# A nanobody against a Myxococcus HEAT repeat protein

The starting design is a 118-residue nanobody (VHH) that sits against the C-terminal part of a HEAT repeat domain-containing protein from Myxococcus, using all three CDRs and part of its framework. None of these binders has been made or assayed, so every structure and every effect on binding is a prediction.

Target: MDKGTPTARRTLAVSSLALVDPSGGAATIRDVLEDAKAPAEVRASAADALRRCLGLDAIPTLITRLKDPESQVREAVAVALGRLGGQQARQALEDRLPIEERALVREALQRGLTLVEP

Starting nanobody: QVQLQESGGGLVQAGGSLRLSCAASAAGITFPWMGWYRQAPGKERAAAAAASSSGTTKAADSVKGRFTISRDNAKNTVYLQMNSLKPEDTAVYYCAAWRRGRGLRQYWGQGTQVTVSS

Backbone model:
Amino acid sequence: MDKGTPTARRTLAVSSLALVDPSGGAATIRDVLEDAKAPAEVRASAADALRRCLGLDAIPTLITRLKDPESQVREAVAVALGRLGGQQARQALEDRLPIEERALVREALQRGLTLVEP
Amino acid sequence: QVQLQESGGGLVQAGGSLRLSCAASAAGITFPWMGWYRQAPGKERAAAAAASSSGTTKAADSVKGRFTISRDNAKNTVYLQMNSLKPEDTAVYYCAAWRRGRGLRQYWGQGTQVTVSS
């Protein structure tokens, strides 16, 4: 299968790192997620990858990225927090939703809030 | 049944002030967040300010320092004090309230027109 564009290859590389070296890859994935110069698609993939690598330990980093300037990243972060669950994730999603300006991100925040439900 | 009743909109000259209020007719319901969105002509509806039941407030950067949100939990009422109004603040202002359930269930008022003339 063709890997596609350079961005698509970086997105795949981030996902693959989470599978093959979760403990060693976590720092790299966090660096990608926090790198404002990385493309939004790559940062969004890093949000899901960080969740898979760190589990609940990803929550603090993911919460800081709910303010990411790119809506695609905020959507991915909201879903990642929802999948992790717990009161810290729920509170962060609840606090972001009333001030989120983009409708698609509000939908993702609601999906995250549904996922955190017991 | 939840009904949001808005008041205080109208026509005002630039530099003037308005105070919006919105009461929720909902005995026994606690809203974790109440707030105000606004929709200017040709633009998406955007958050202006929100207040939590615990006293936390958030405001959009475009209105910080000019708009102050406050809330009376006993009356399920939220207020928006709008000072130093500009023509750019012309919009329909919608009261919003969020209730816990599956996710945060959102309720809207019918909107009140605020028009700022030069």
């Amino acid at each position: 299968m063709d890997k596609g564009t350079p961005t698509a290859r970086r997105t795949l590389a981030v996902s693959s790192l989470a599978l093959v070296d979760p403990s060693g890859g976590a720092a790299t994935i966090r660096d990608v997620l926090e790198d404002a110069k990385a493309p939004a698609e790559v940062r969004a993939s890093a949000a899901d990858a960080l969740r898979r690598c760190l589990g609940l330990d990803a929550i603090p980093t993911l919460i800081t990225r709910l303010k990411d300037p790119e809506s695609q990243v905020r959507e991915a972060v909201a879903v990642a927090l929802g999948r992790l669950g717990g009161q810290q994730a729920r509170q962060a999603l609840e606090d972001r939703l009333p001030i989120e300006e983009r409708a698609l991100v509000r939908e993702a925040l609601q999906r995250g809030l549904t996922l955190v439900e017991p | 049944q939840v009904q949001l009743q808005e008041s205080g909109g109208g026509l005002v000259q630039a530099g003037g002030s308005l105070r919006l209020s919105c009461a929720a007719s909902a005995a026994g319901i606690t809203f974790p967040w109440m707030g105000w969105y606004r929709q200017a002509p040709g633009k998406e509806r955007a958050a202006a300010a929100a207040a939590s039941s615990s006293g936390t407030t958030k405001a959009a950067d475009s209105v910080k320092g000019r708009f102050t949100i406050s809330r009376d939990n006993a009356k399920n009422t939220v207020y928006l004090q709008m000072n130093s109004l500009k023509p750019e603040d012309t919009a329909v202002y919608y009261c919003a309230a969020w209730r816990r359930g599956r996710g945060l269930r959102q309720y809207w008022g019918q909107g009140t027109q605020v028009t700022v003339s030069s």

Residues are numbered sequentially along each chain, not by an antibody scheme. The nanobody gathers around a target loop containing Pro98 and Ile99. Binder Trp33 (CDR1), Tyr37 (framework) and Trp98 (CDR3) pack on that proline, with Tyr37 also hydrogen bonding to its backbone. Binder Ala47 (framework) and Lys58 (CDR2) lie against the isoleucine.

On the neighboring target helices, Asp95 contacts binder Trp33 and Lys58, and Glu94 forms a salt bridge with binder Arg100. Binder Leu104, in CDR3, rests on target Glu94, Leu97 and Leu113 and makes a backbone hydrogen bond to target Gln110.

Each mutant is built on the incumbent, the best design up to that point, and compared with it. Substitutions always refer to the binder.

## CDR3 and CDR1 along the helices

The p.Leu104Gln mutant is a poorer predicted binder than the starting design. The leucine covers target Leu97, Leu113 and part of Glu94, whereas the glutamine mutant cannot be placed on the target with confidence. A polar amide probably suits this largely greasy patch badly, though without a reliable structure that remains an inference. Leucine stays.

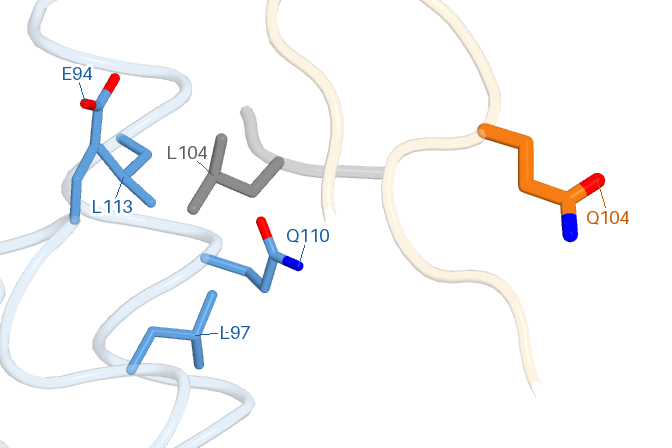
The p.Leu104Gln mutant laid onto the earlier design's pose, with the old side chain in gray, the new one in orange and target Glu94, Leu97, Gln110 and Leu113 in blue. These views use one predicted model apiece and draw its polar contacts as dashes; only those that persist from model to model count as bonds in the text.

In CDR1, p.Pro32Leu is predicted to strengthen binding. The proline has no steady contact with the target, while the leucine packs on target Glu94, presumably along the nonpolar stem of its side chain. A salt bridge also appears between binder Glu44 and target Arg102. The extra reach seems to turn an idle position into a useful one, and this mutant becomes the incumbent.

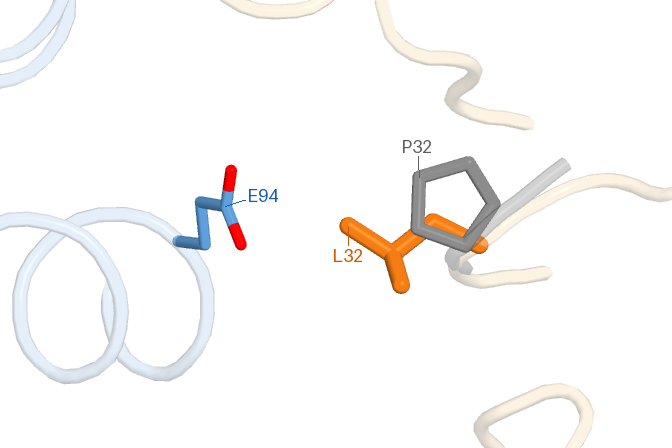
Close-up of p.Pro32Leu with target Glu94.

With p.Gly103Ser, in CDR3, predicted binding is reduced. The glycine grazes target Gln110 and Leu113; the serine instead brushes Thr114 and Glu117, and binder Trp33 loses its packing on target Asp95. Glycine permits backbone conformations that other residues find costly, so even a small side chain may shift the loop. The substitution is dropped.

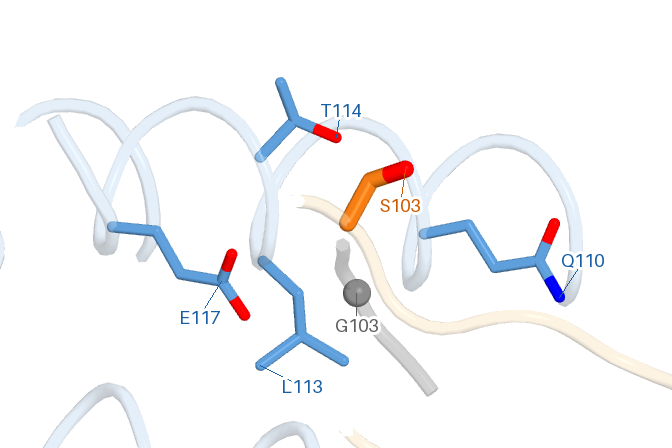
Close-up of p.Gly103Ser with target Gln110, Leu113, Thr114 and Glu117.

Further along CDR3, p.Gln106Glu is predicted to be beneficial. The glutamine makes no lasting contact, and the glutamate only skims target Gln110, which hardly explains the gain. The new negative charge may suit a target surface that carries arginines. Glu106 joins Leu32 in the incumbent.

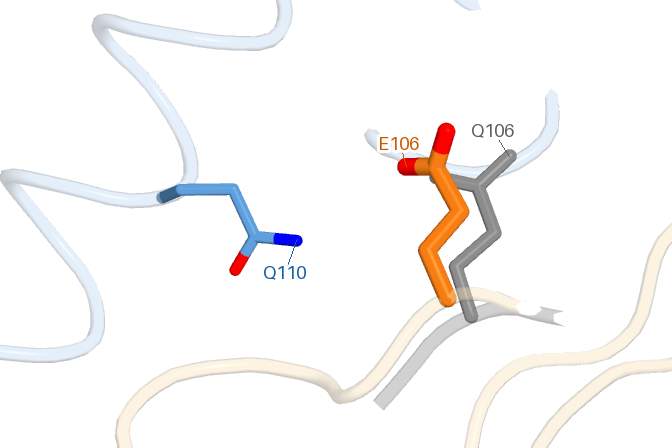
Close-up of p.Gln106Glu with target Gln110.

## The Pro98–Ile99 loop and the helix contacts beside it

The CDR2 substitution p.Lys58Tyr gives a better predicted binder. The lysine packs on target Ile99 and hydrogen bonds to the backbone of target Asp95; the tyrosine keeps only the packing. Binder Trp33 trades a hydrogen bond to the backbone of target Glu94 for one to Asp95, and binder Tyr37 loses one to the backbone of target Glu100. A broad ring plausibly covers the isoleucine better than a flexible, charged chain, and the rearrangement at Trp33 may contribute. Tyr58 is carried forward.

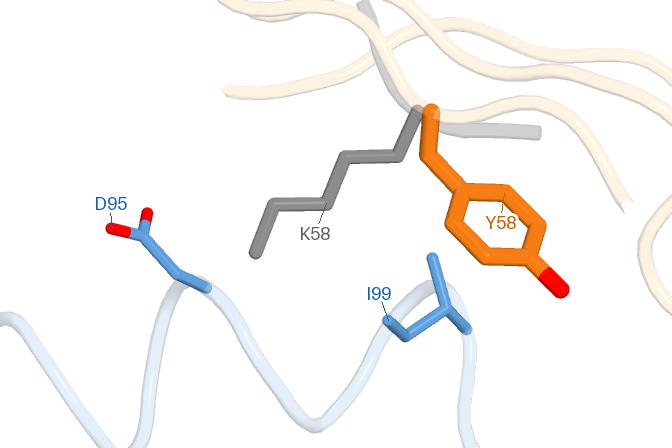
Close-up of p.Lys58Tyr with target Asp95 and Ile99.

Back in CDR3, p.Gly103Tyr is predicted to be strongly deleterious. In the incumbent, the glycine lightly touches target Gln110, Leu113, Thr114 and Glu117. The tyrosine packs on Thr114, and the backbone of binder Gly101 gains a hydrogen bond to target Arg90, but binder Trp98 comes off target Leu97. Taken with the serine, this suggests that a side chain here displaces CDR3, at a cost the new contacts do not repay. Glycine is retained.

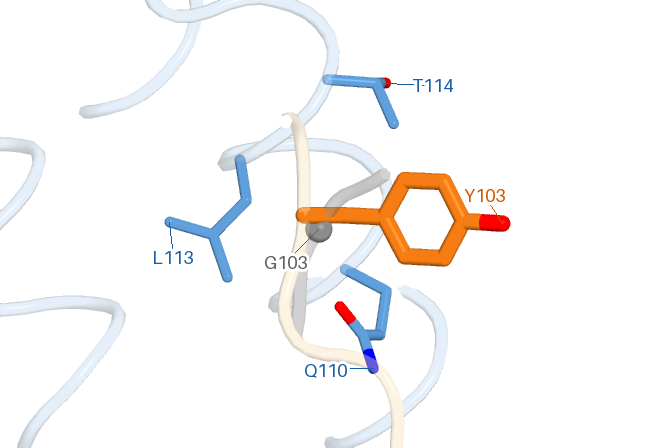
Close-up of p.Gly103Tyr with target Gln110, Leu113 and Thr114.

The p.Trp98Val mutant is a far poorer predicted binder. The tryptophan lies on target Leu97 and Pro98. With valine the nanobody adopts a different pose, in which this residue barely reaches target Ala13. Valine is hydrophobic too, but is probably much too small to replace the indole as an anchor, and the incumbent stands.

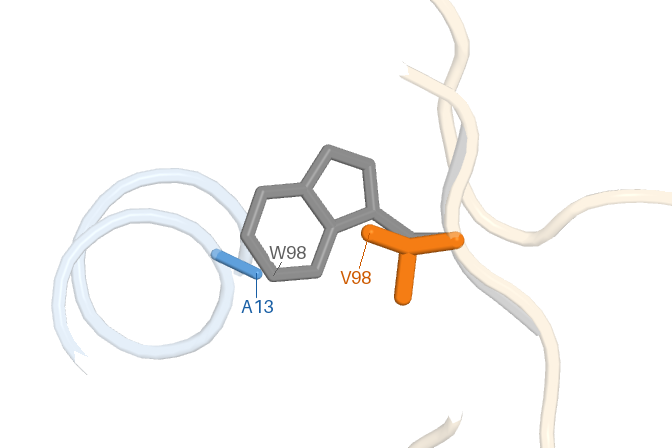
Close-up of p.Trp98Val with target Ala13, the old binder laid onto the new pose.

Predicted binding is also greatly reduced by p.Leu104Ala. Alanine preserves the backbone hydrogen bond to target Gln110 but gives up the leucine's packing on Glu94, Leu97 and Leu113. Binder Trp33 loses its hydrogen bond to target Asp95, and relief of a close like-charge approach between binder Arg100 and target Arg90 does not compensate. Together with the glutamine result, this points to a need for both bulk and nonpolar character, so Leu104 remains.

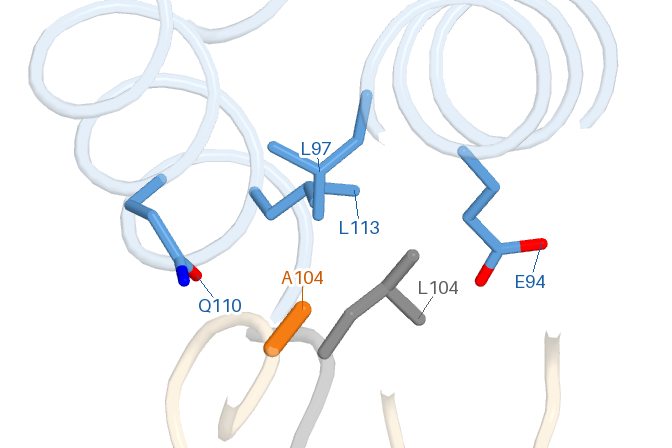
Close-up of p.Leu104Ala with target Glu94, Leu97, Gln110 and Leu113.

The substitution p.Trp98Arg is predicted to weaken binding severely. The tryptophan's contacts with target Leu97 and Pro98 give way to a model with no trustworthy placement. Arginine is large, but its flexible, charged side chain is probably a poor stand-in for a rigid ring on this nonpolar surface. It is not kept.

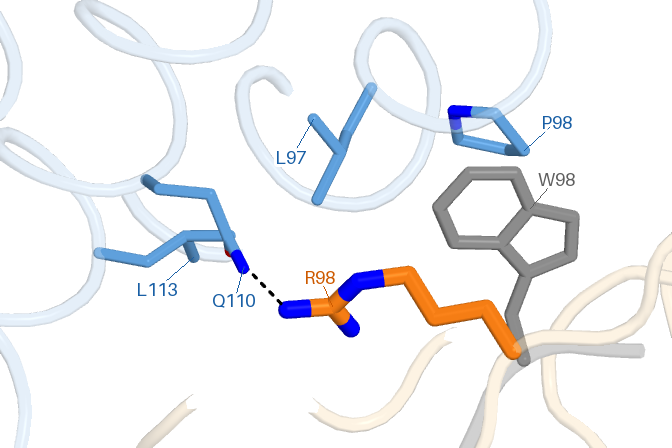
Close-up of p.Trp98Arg with target Leu97, Pro98, Gln110 and Leu113.

## CDR2 and the edge of the interface

The double mutant p.Tyr58Arg + p.Arg102Ser is a much poorer predicted binder. Arg58 still packs on target Ile99. In CDR3, binder Arg102 only grazes target Gln110 and Thr114, and the serine grazes Thr114 alone. Binder Trp33 switches its hydrogen bond from target Asp95 back to the Glu94 backbone, binder Tyr37 regains the backbone of target Glu100, and binder Trp98 leaves target Leu97. This resembles the arrangement seen with Lys58, but the loss cannot be assigned to either substitution alone. Both are discarded.

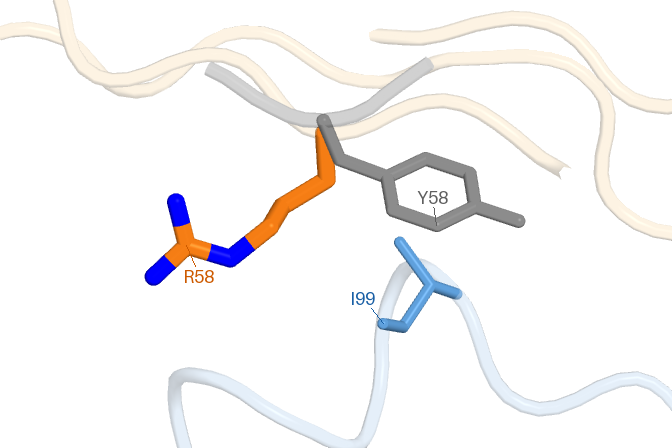
Close-up of p.Tyr58Arg with target Ile99.

On its own, p.Tyr58Asn is predicted to be deleterious. Asparagine also packs on target Ile99, yet binder Trp33 again swaps target Asp95 for the Glu94 backbone, and binder Trp98 loses target Leu97. Merely touching the isoleucine seems insufficient; the ring may both cover it and help hold the neighboring contacts in register. The incumbent keeps its tyrosine.

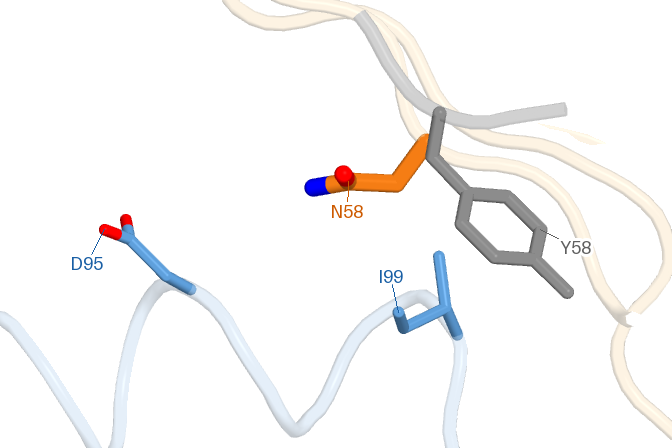
Close-up of p.Tyr58Asn with target Asp95 and Ile99.

With p.Ser54Gly, predicted binding is essentially unchanged. Neither residue at this CDR2 position engages the target steadily, so removing the side chain presumably costs little. Serine stays.

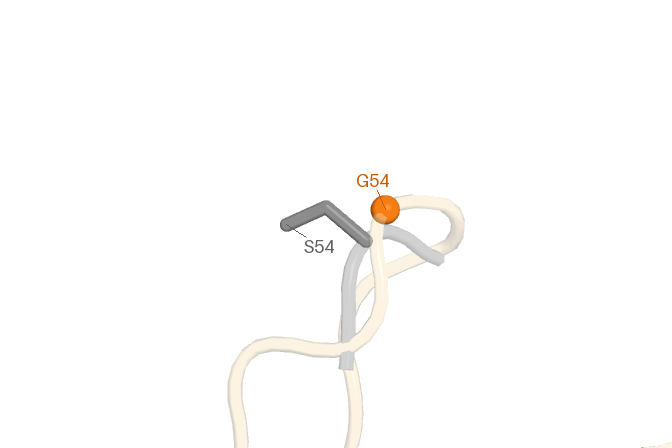
Close-up of p.Ser54Gly, with no target residue near enough to draw.

For p.Ser53Asn + p.Arg105Leu, in CDR2 and CDR3 respectively, predicted binding is improved. Neither position makes a steady target contact before or after, and the changes appear elsewhere. Binder Tyr37 hydrogen bonds to the backbone of target Glu100, the backbone of binder Ala47 bonds to target Glu101, and binder Glu106 forms a salt bridge with target Arg106. Binder Trp98 lets go of target Leu97, so that contact appears dispensable. The effect is probably indirect, through loop shape or charge, and neither substitution can be credited separately. Both enter the incumbent.

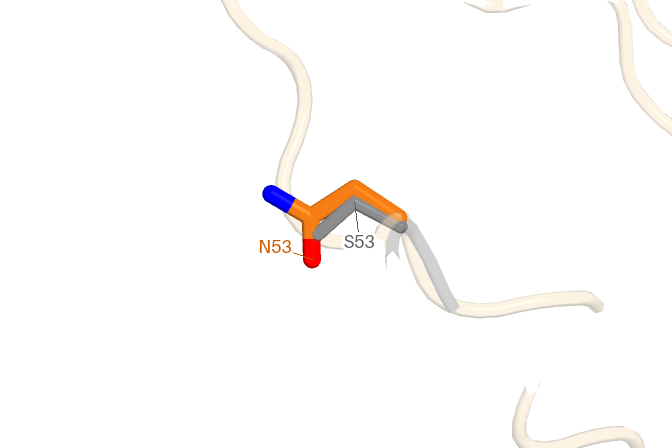
Close-up of p.Ser53Asn, with no target residue within drawing range.

## Side chains facing target Pro98, Ile99 and Arg106

The p.Trp98Met substitution is predicted to weaken binding greatly. The incumbent's tryptophan packs on target Pro98, while the methionine mutant settles into no reliable pose. Methionine is fairly large and nonpolar, so its result, alongside those of valine and arginine, suggests a need for the flat aromatic face that stacks well against proline. Trp98 is retained.

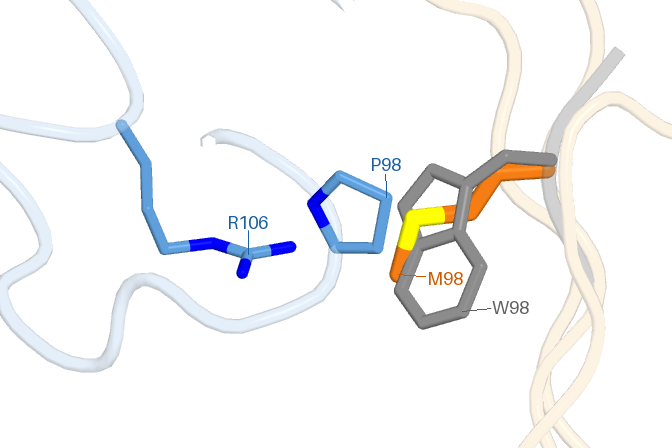
The p.Trp98Met mutant laid onto the earlier design's pose, with target Pro98 and Arg106.

In CDR2, p.Tyr58Trp is predicted to be roughly neutral. Tryptophan packs on target Ile99 just as tyrosine does. This fits a preference for an aromatic ring, with no evident need for the tyrosine hydroxyl and no reward for extra size. The incumbent is unchanged.

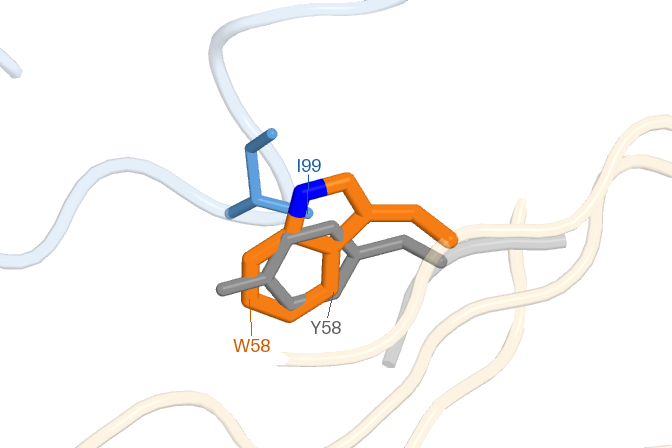
Close-up of p.Tyr58Trp with target Ile99.

Restoring the original residue with p.Glu106Gln yields a poorer predicted binder. The salt bridge to target Arg106 disappears, and the glutamine finds no steady partner. Binder Tyr37 also loses the backbone of target Glu100, and binder Ala47 loses both target Ile99 and Glu101. Because the two side chains are nearly the same size, the charge is the likely cause, perhaps by holding the framework against the target loop. Glutamate is kept.

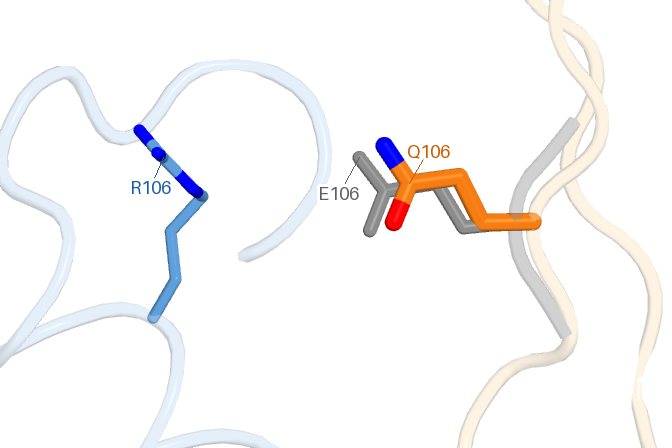
Close-up of p.Glu106Gln with target Arg106.

## What the target asks of a binder

The best design overall carries p.Pro32Leu + p.Ser53Asn + p.Lys58Tyr + p.Arg105Leu + p.Gln106Glu. It is a far better predicted binder than the starting nanobody, and its interface is modelled with confidence.

Final nanobody: QVQLQESGGGLVQAGGSLRLSCAASAAGITFLWMGWYRQAPGKERAAAAAASNSGTTYAADSVKGRFTISRDNAKNTVYLQMNSLKPEDTAVYYCAAWRRGRGLLEYWGQGTQVTVSS

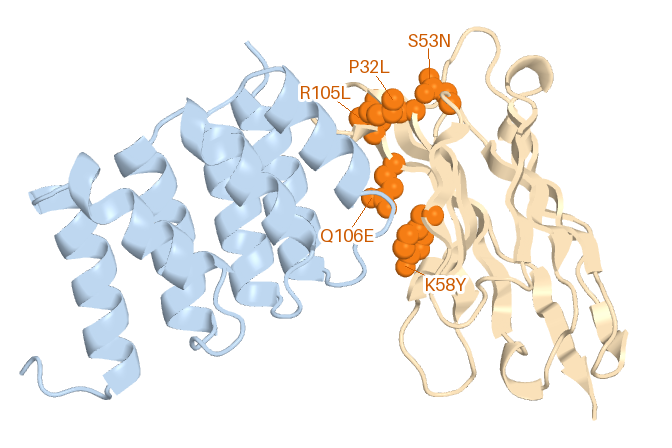
The whole final complex, with the target in pale blue, the binder in pale orange and the side chains that differ from the start as orange spheres.

The predictions favor aromatic cover for the target's Pro98–Ile99 loop: tryptophan at binder position 98 for the proline, and tyrosine or tryptophan at 58 for the isoleucine. Binder Trp33, Tyr37 and Ala47 add packing and hydrogen bonds around this loop, although they were never varied.

On the helices, the models favor leucine at binder 104 against target Leu97 and Leu113, preceded by Gly103, whose backbone hydrogen bonds to target Glu117 in the final complex. Target Glu94 takes packing from binder Leu32 and a salt bridge from the unvaried binder Arg100, while target Arg106 is best met by glutamate at binder 106. Binder Asn53 and Leu105 are supported only as a pair, and position 54 accepts serine or glycine.

The predictions argue against a nonaromatic residue at binder 98 or 58, a small or polar one at 104, a side chain at 103, and loss of the negative charge at 106.